The target is a DUF222 domain-containing protein from Acrocarpospora pleiomorpha.

Target sequence: MRARGPSPAEVDPHWLPEPAVGHPVLREDALAEIVANPTPAMLPKIAITAALIVAEATGLPDVRPLLADRQEEARAQFEALAAEMLQLAGMGQVEGVASLESNATALHNRGRAALAVVAALADDPLQGARLAVVRAKQVRGLDPDTRLRLQVLGECTRFISSRG

Starting minibinder: MSVKKIRKYVEKKVKKAPGILKEELEKALALLSFIDNPNLAVKIVELIFIRAIRKAKKVSPKELKIIEKNFKEFLKWVKEEEKKDKQ

Structure prediction before any mutation:
Amino acid sequence: MRARGPSPAEVDPHWLPEPAVGHPVLREDALAEIVANPTPAMLPKIAITAALIVAEATGLPDVRPLLADRQEEARAQFEALAAEMLQLAGMGQVEGVASLESNATALHNRGRAALAVVAALADDPLQGARLAVVRAKQVRGLDPDTRLRLQVLGECTRFISSRG
Amino acid sequence: MSVKKIRKYVEKKVKKAPGILKEELEKALALLSFIDNPNLAVKIVELIFIRAIRKAKKVSPKELKIIEKNFKEFLKWVKEEEKKDKQ
Repeated sequence: MRARGPSPAEVDPHWLPEPAVGHPVLREDALAEIVANPTPAMLPKIAITAALIVAEATGLPDVRPLLADRQEEARAQFEALAAEMLQLAGMGQVEGVASLESNATALHNRGRAALAVVAALADDPLQGARLAVVRAKQVRGLDPDTRLRLQVLGECTRFISSRG
Repeated sequence: MSVKKIRKYVEKKVKKAPGILKEELEKALALLSFIDNPNLAVKIVELIFIRAIRKAKKVSPKELKIIEKNFKEFLKWVKEEEKKDKQ
């Protein structure tokens, strides 16, 4: 078995999703760094990047201090808040009132983004990256470039996992 | 109306709230620290009151009356604040 994988930036890497080949998102700082060196050391950055993408898209307050501090108590509190957001969103959707539908979707999306942040705080980098990407993809109404960013992160995680 | 004003309203209610309502409003306060949209903030507090009503129906007619009174007061306050914003 080969000891190294190909450099994604130098060759046509088989793990890149077709729509990402030549796409400007690959030149964004975080994605460029990850794609250029898709190794297990990048798994925490993949998780954090996925979480930040959807936290920003959903309007969560700045979660970078939480991700940097990584205190277990803060993680547990944030996880509980995410669960509350999703429970209340479900109540709003069941009530079925048209004026509440857009607010229930907004609350649902914040809950999913918050769970992606919780995943990025995981001790296991591979599980953290896998789960952060999966949870980020559960946010509804993401624009195509955002969906592509998450797809790249997911495929990179799969590539890293298959090598090791 | 701002999320900060909504949060202050809920903080005042928590101080005086009994039992179930207090627990639920405390959860609302925690959620509001992660919300920057006033319309969403109002809906969160509405949903919190609805959940508190559901819980109180199961265990305490006395608390239910208190929660329903506080819910009516909240809805009235929201309408008054929305009138001020249209000026």

All structures and effects on binding described here come from a predictive model, not from laboratory measurement.

Q: What does L21D, in the binder's second helix, do?

A: Predicted affinity falls sharply. L21 has no consistent contact with the target, yet with aspartate there the binder can no longer be placed reliably. Contacts do not explain this; the charge may disturb the binder's own fold. The starting design remains the running best.

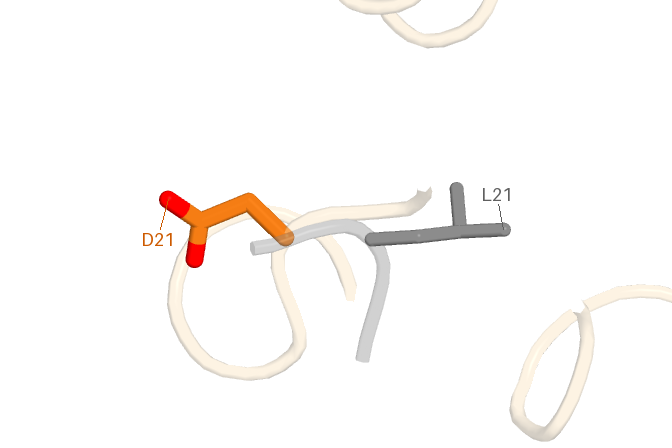
L21D, with the old side chain gray and the new one orange; target residues would be blue, but none is near enough to draw. These views use one predicted model apiece and draw its polar contacts as dashes; only those that persist from model to model count as bonds in the text.

Q: How does A30E, further along the same helix, fare?

A: The swap is computed to be unfavorable and is dropped. A30 rests against the target's L81, which glutamate only grazes. A carboxylate is probably a poor neighbor for that nonpolar side chain.

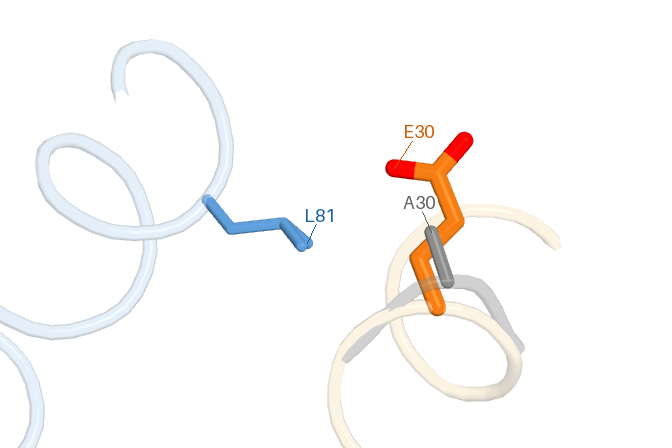
A30E beside the target's L81.

Q: What happens with S33G, also in the second helix?

A: Predicted binding is essentially unchanged, so serine stays. Both residues only brush the target's P61, suggesting that the hydroxyl adds little. Elsewhere, the binder's R54 gains packing against the target's E95, with no evident benefit.

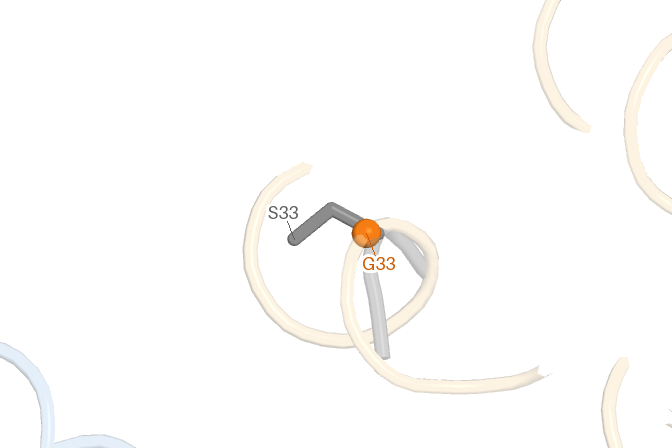
S33G, with no target residue close enough to show.

Q: What is the effect of F34N, one position along?

A: The predicted effect is negative, and F34 is retained. Its ring lies against a hydrophobic patch made of the target's P61, F78, L81 and M85. The smaller, polar asparagine keeps only P61, which likely leaves the rest of the patch poorly covered.

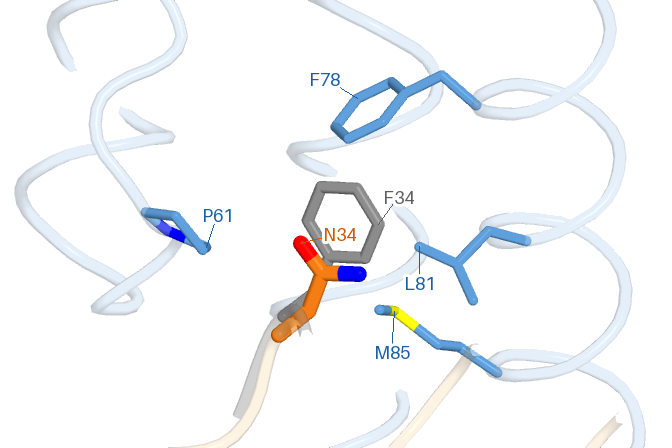
F34N with the target's P61, F78, L81 and M85.

Q: And F34T at the same position?

A: This variant is also expected to be a weaker binder than the running best, and is set aside. Threonine trades the ring's packing for glancing contact with the target's M85 and R110. Both replacements point to a need for a large nonpolar side chain here.

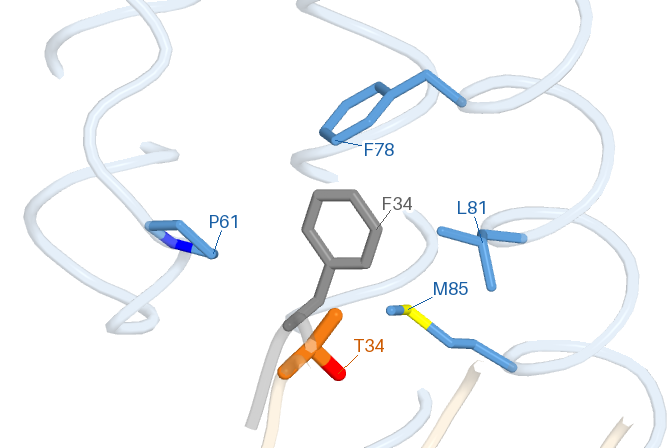
F34T with the target's P61, F78, L81 and M85.

Q: What does L31F, in the second helix, change?

A: Predicted binding is greatly reduced, so leucine stays. L31 nestles among the target's L81, E84 and M85, whereas the phenylalanine variant yields no trustworthy arrangement of the complex. Both residues are hydrophobic, so the likely problem is the ring's size or shape.

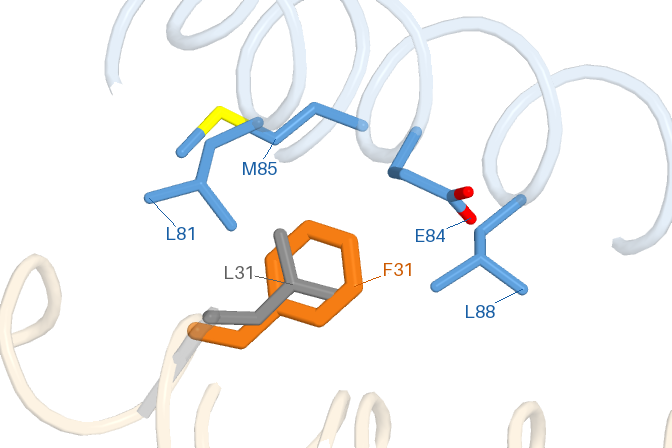
L31F among the target's L81, E84, M85 and L88.

Q: How does L31Y compare with the running best?

A: It is computed to be strongly unfavorable and is discarded. The binder's placement again becomes uncertain, so tyrosine's contacts cannot be described. Together, the aromatic swaps suggest that the space beside the target's L81, E84 and M85 fits a branched aliphatic side chain but not a broad, rigid ring.

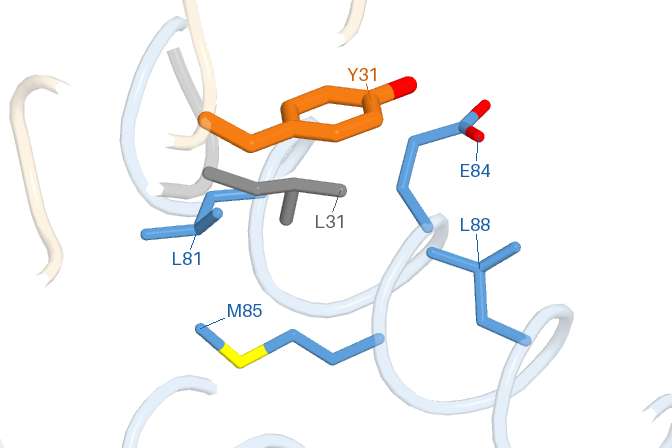
L31Y among the target's L81, E84, M85 and L88.

Q: What follows from R54E, a charge reversal in the third helix?

A: Predicted affinity holds about level, and the swap is not kept. R54 forms a salt bridge with the target's E95, while glutamate finds no lasting partner. That bridge appears to contribute little, as is common for ion pairs exposed to water.

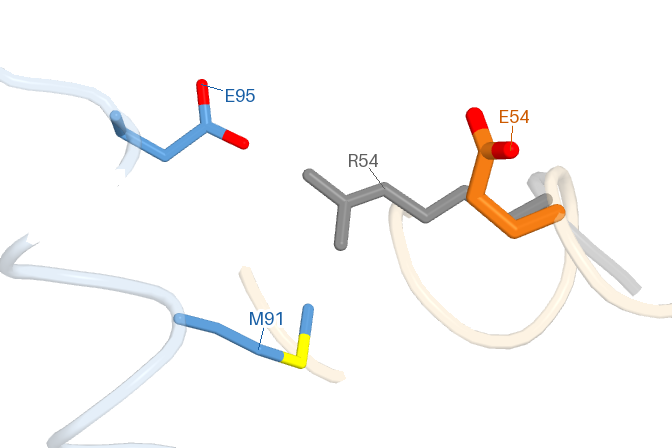
R54E near the target's M91 and E95.

Q: How does N39Q, early in the third helix, turn out?

A: The predicted effect is neutral, leaving the running best as it is. Asparagine and glutamine both make only light contact with the target's N103. Lengthening the amide side chain creates no new interaction.

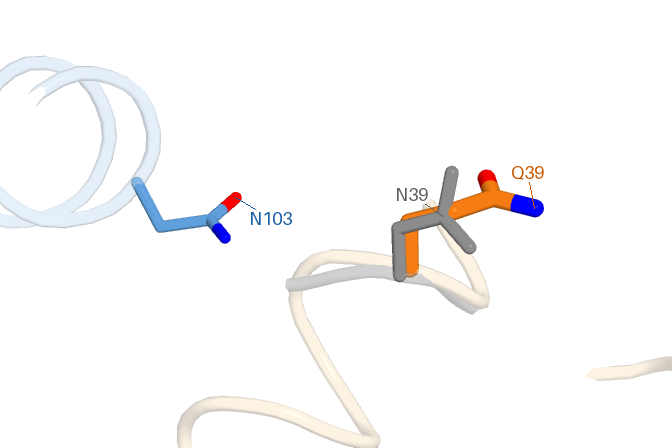
N39Q beside the target's N103.

Q: What about S33R, back in the second helix?

A: Predicted binding is about the same, and S33 remains. Arginine skims the target's P61 just as serine does, while the binder's F34 loses its packing with the target's M85. With glycine and arginine both tolerated, position 33 seems peripheral to the interface.

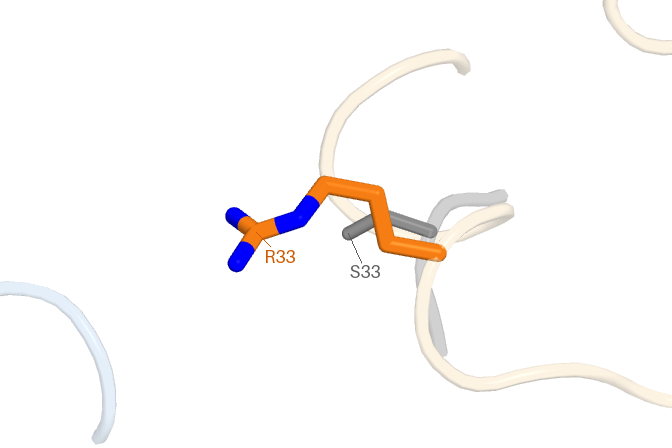
S33R, with no target residue within drawing range.

Q: What does R51T, in the third helix, do?

A: Predicted affinity falls steeply, and arginine is retained. R51 forms a salt bridge with the target's E84, donates a hydrogen bond to its Q87 and lies against its M91. With threonine, the model cannot settle on how the proteins meet. A short, neutral side chain presumably cannot replace arginine's combination of reach, charge and packing surface.

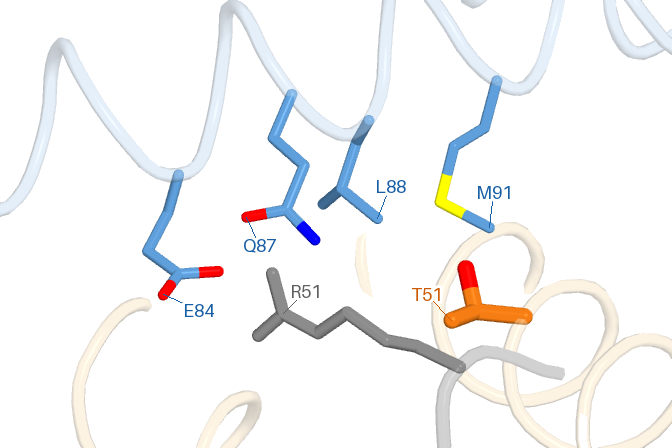
R51T with the target's E84, Q87, L88 and M91.

Q: How does N37E, in the loop between the second and third helices, fare?

A: Predicted binding is improved, and this variant becomes the running best. N37 has no regular partner, but E37 forms a salt bridge with the target's R110. The binder's D36 gives up its own bridge to R110, while its I35 now leans against that arginine. Because one bridge replaces another, the gain may reflect better geometry or the added packing.

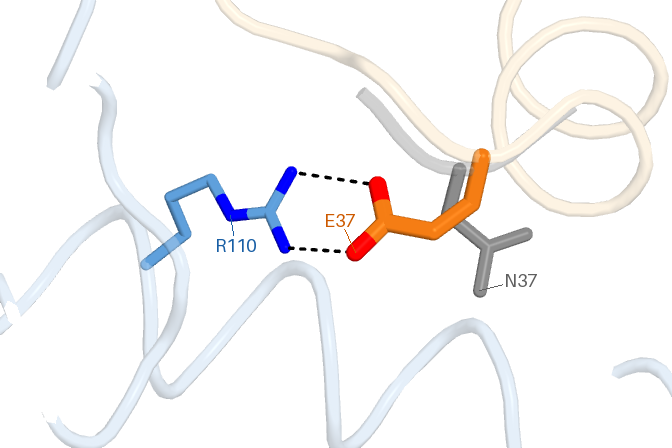
N37E next to the target's R110.

Q: With N37E carried forward, what is the effect of K43E in the third helix?

A: Predicted affinity shows little change, so lysine stays. K43 sits against the target's L100 and N103. Glutamate keeps those contacts, extends to the target's S99, and hydrogen bonds to both S99 and N103. The new bonds may only repay the cost of taking water away from a carboxylate.

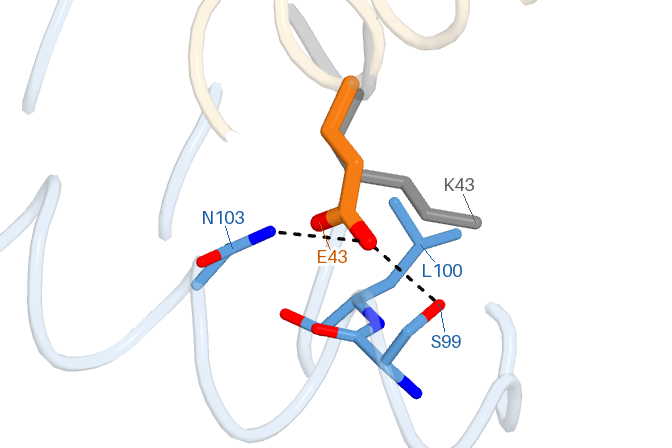
K43E with the target's S99, L100 and N103.

Q: What happens with A17G, in the loop before the second helix?

A: The swap is computed to be neutral and is not adopted. Neither alanine nor glycine makes persistent contact with the target, and the loop appears to tolerate losing a methyl group.

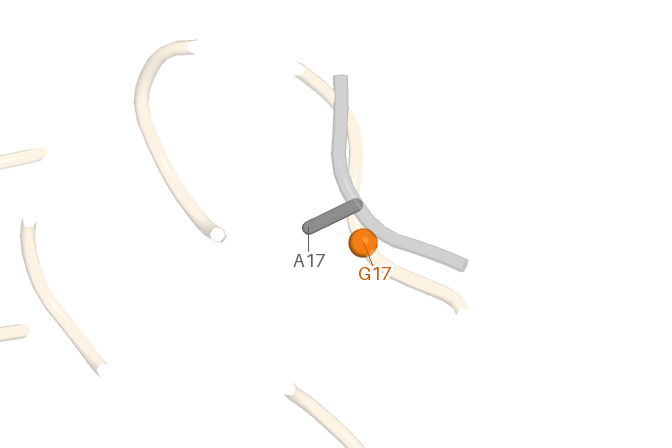
A17G, with no target residue near enough to appear.

Q: What does I48Y, in the third helix, change?

A: Predicted binding is reduced, so isoleucine is kept. Both residues press against the target's L88, and tyrosine adds a hydrogen bond to its E84. However, E84 loses its salt bridge with the binder's K27 and its packing with the binder's L31. The bulky ring seems to displace more useful interactions than it supplies.

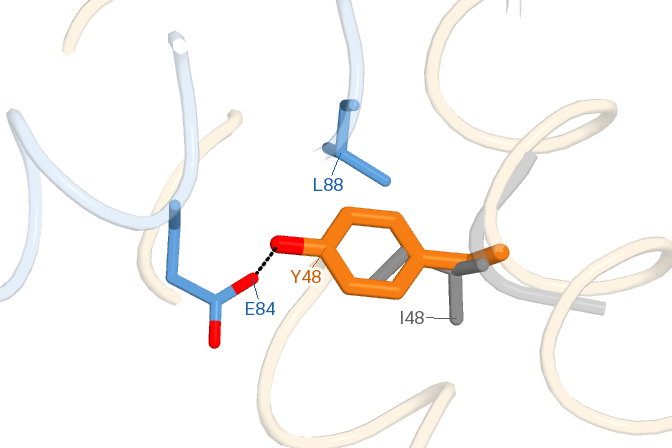
I48Y with the target's E84 and L88.

Q: How does L40Q, near the start of the third helix, turn out?

A: The predicted effect is negative, and the variant is dropped. L40 lies against the target's N103, whereas glutamine makes only faint contact with the target's N103, A106 and R110. The bridge from the binder's E37 to R110 also disappears, suggesting that leucine helps hold this end of the interface in place.

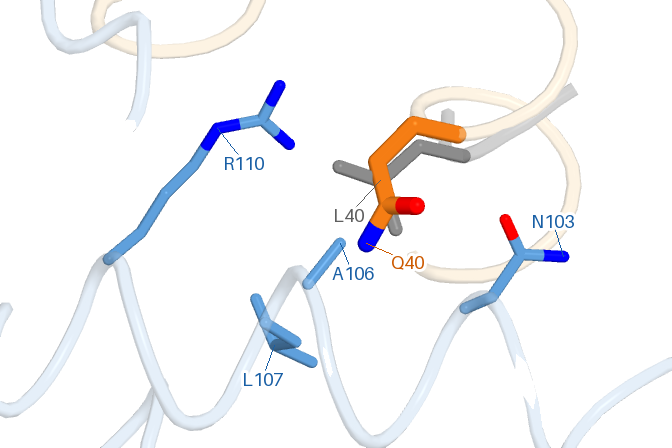
L40Q with the target's N103, A106, L107 and R110.

Q: What is the effect of A30F, in the second helix?

A: Predicted affinity rises, making N37E+A30F the running best. In the N37E design, A30 scarcely reaches the target's L81; phenylalanine spreads across its Q77, A80 and L81. Other contacts shift too: the binder's I35, L40 and R51 gain packing with the target's M85, R110 and Q87, respectively, while its L31 loses packing with L81 and its F34 with M85. Given the result with glutamate here, the benefit probably comes from nonpolar surface rather than size alone.

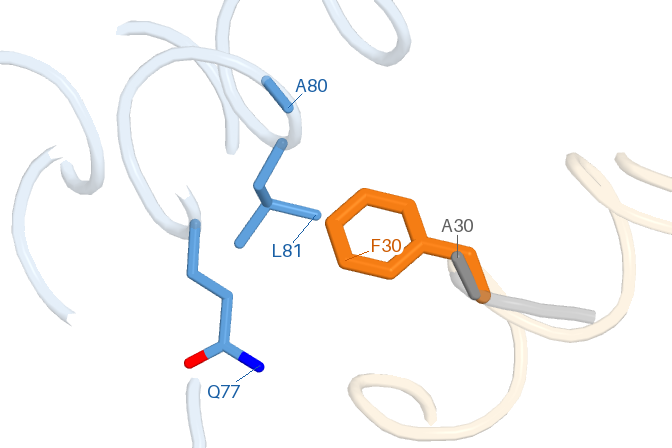
A30F with the target's Q77, A80 and L81.

Q: What does R54K, in the third helix, do on top of N37E+A30F?

A: Predicted binding is practically unchanged, and arginine stays. In this running best, R54 only brushes the target's M91, while lysine forms a salt bridge with its E95. Gaining that bridge matters as little as losing it does with R54E.

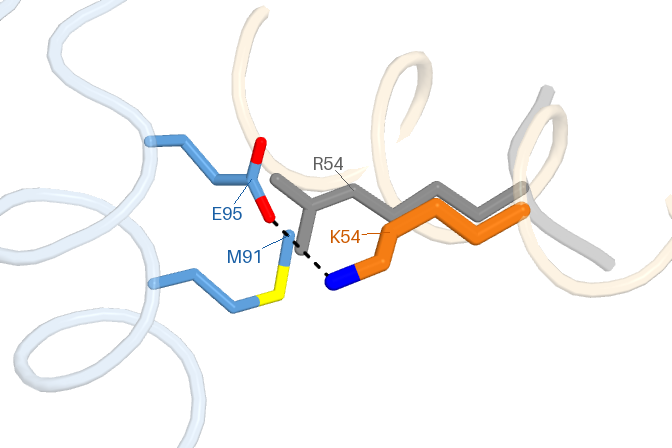
R54K near the target's M91 and E95.

The best design overall is N37E+A30F. It is expected to be a much stronger binder than the starting design, and its interface is modelled with confidence.

Final sequence: MSVKKIRKYVEKKVKKAPGILKEELEKALFLLSFIDEPNLAVKIVELIFIRAIRKAKKVSPKELKIIEKNFKEFLKWVKEEEKKDKQ

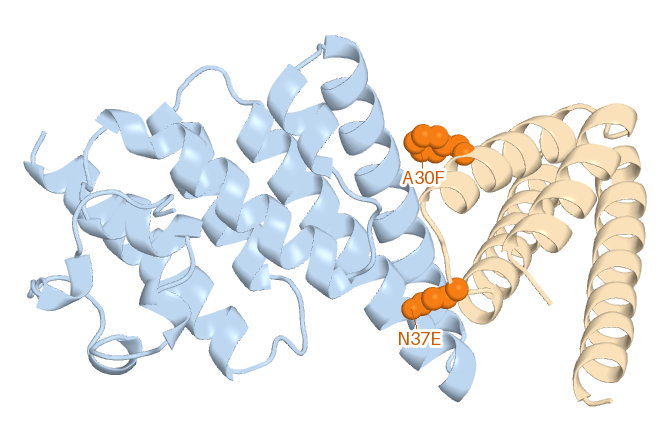
The final complex, with the target pale blue, the binder pale orange and the changed side chains, F30 and E37, as orange spheres.

Against this target, the predictions favor a hydrophobic center flanked by well-placed charges. On the binder's second helix, they favor phenylalanine at 30 and 34 to cover the surface around the target's Q77, F78 and L81, with leucine at 31 beside its E84 and M85. On the third helix, they favor leucine at 40 near the target's N103 and R110, a compact aliphatic residue at 48 against its L88, and arginine at 51 reaching its E84, Q87 and M91. In the connecting loop, glutamate at 37 pairs with the target's R110. The binder's I44, L47 and I50 add nonpolar contacts and its K27 pairs with the target's E84, though no variant tests these positions directly.

The predictions disfavor aromatic rings at binder position 31, tyrosine at 48, small polar residues at 34, glutamine at 40, threonine at 51, and acidic residues at 30 or 21, even though 21 has no regular contact with the target. The swaps tried at 17, 33, 39, 43 and 54 make little computed difference, so an extra hydrogen bond or salt bridge is not by itself a reason to expect stronger binding.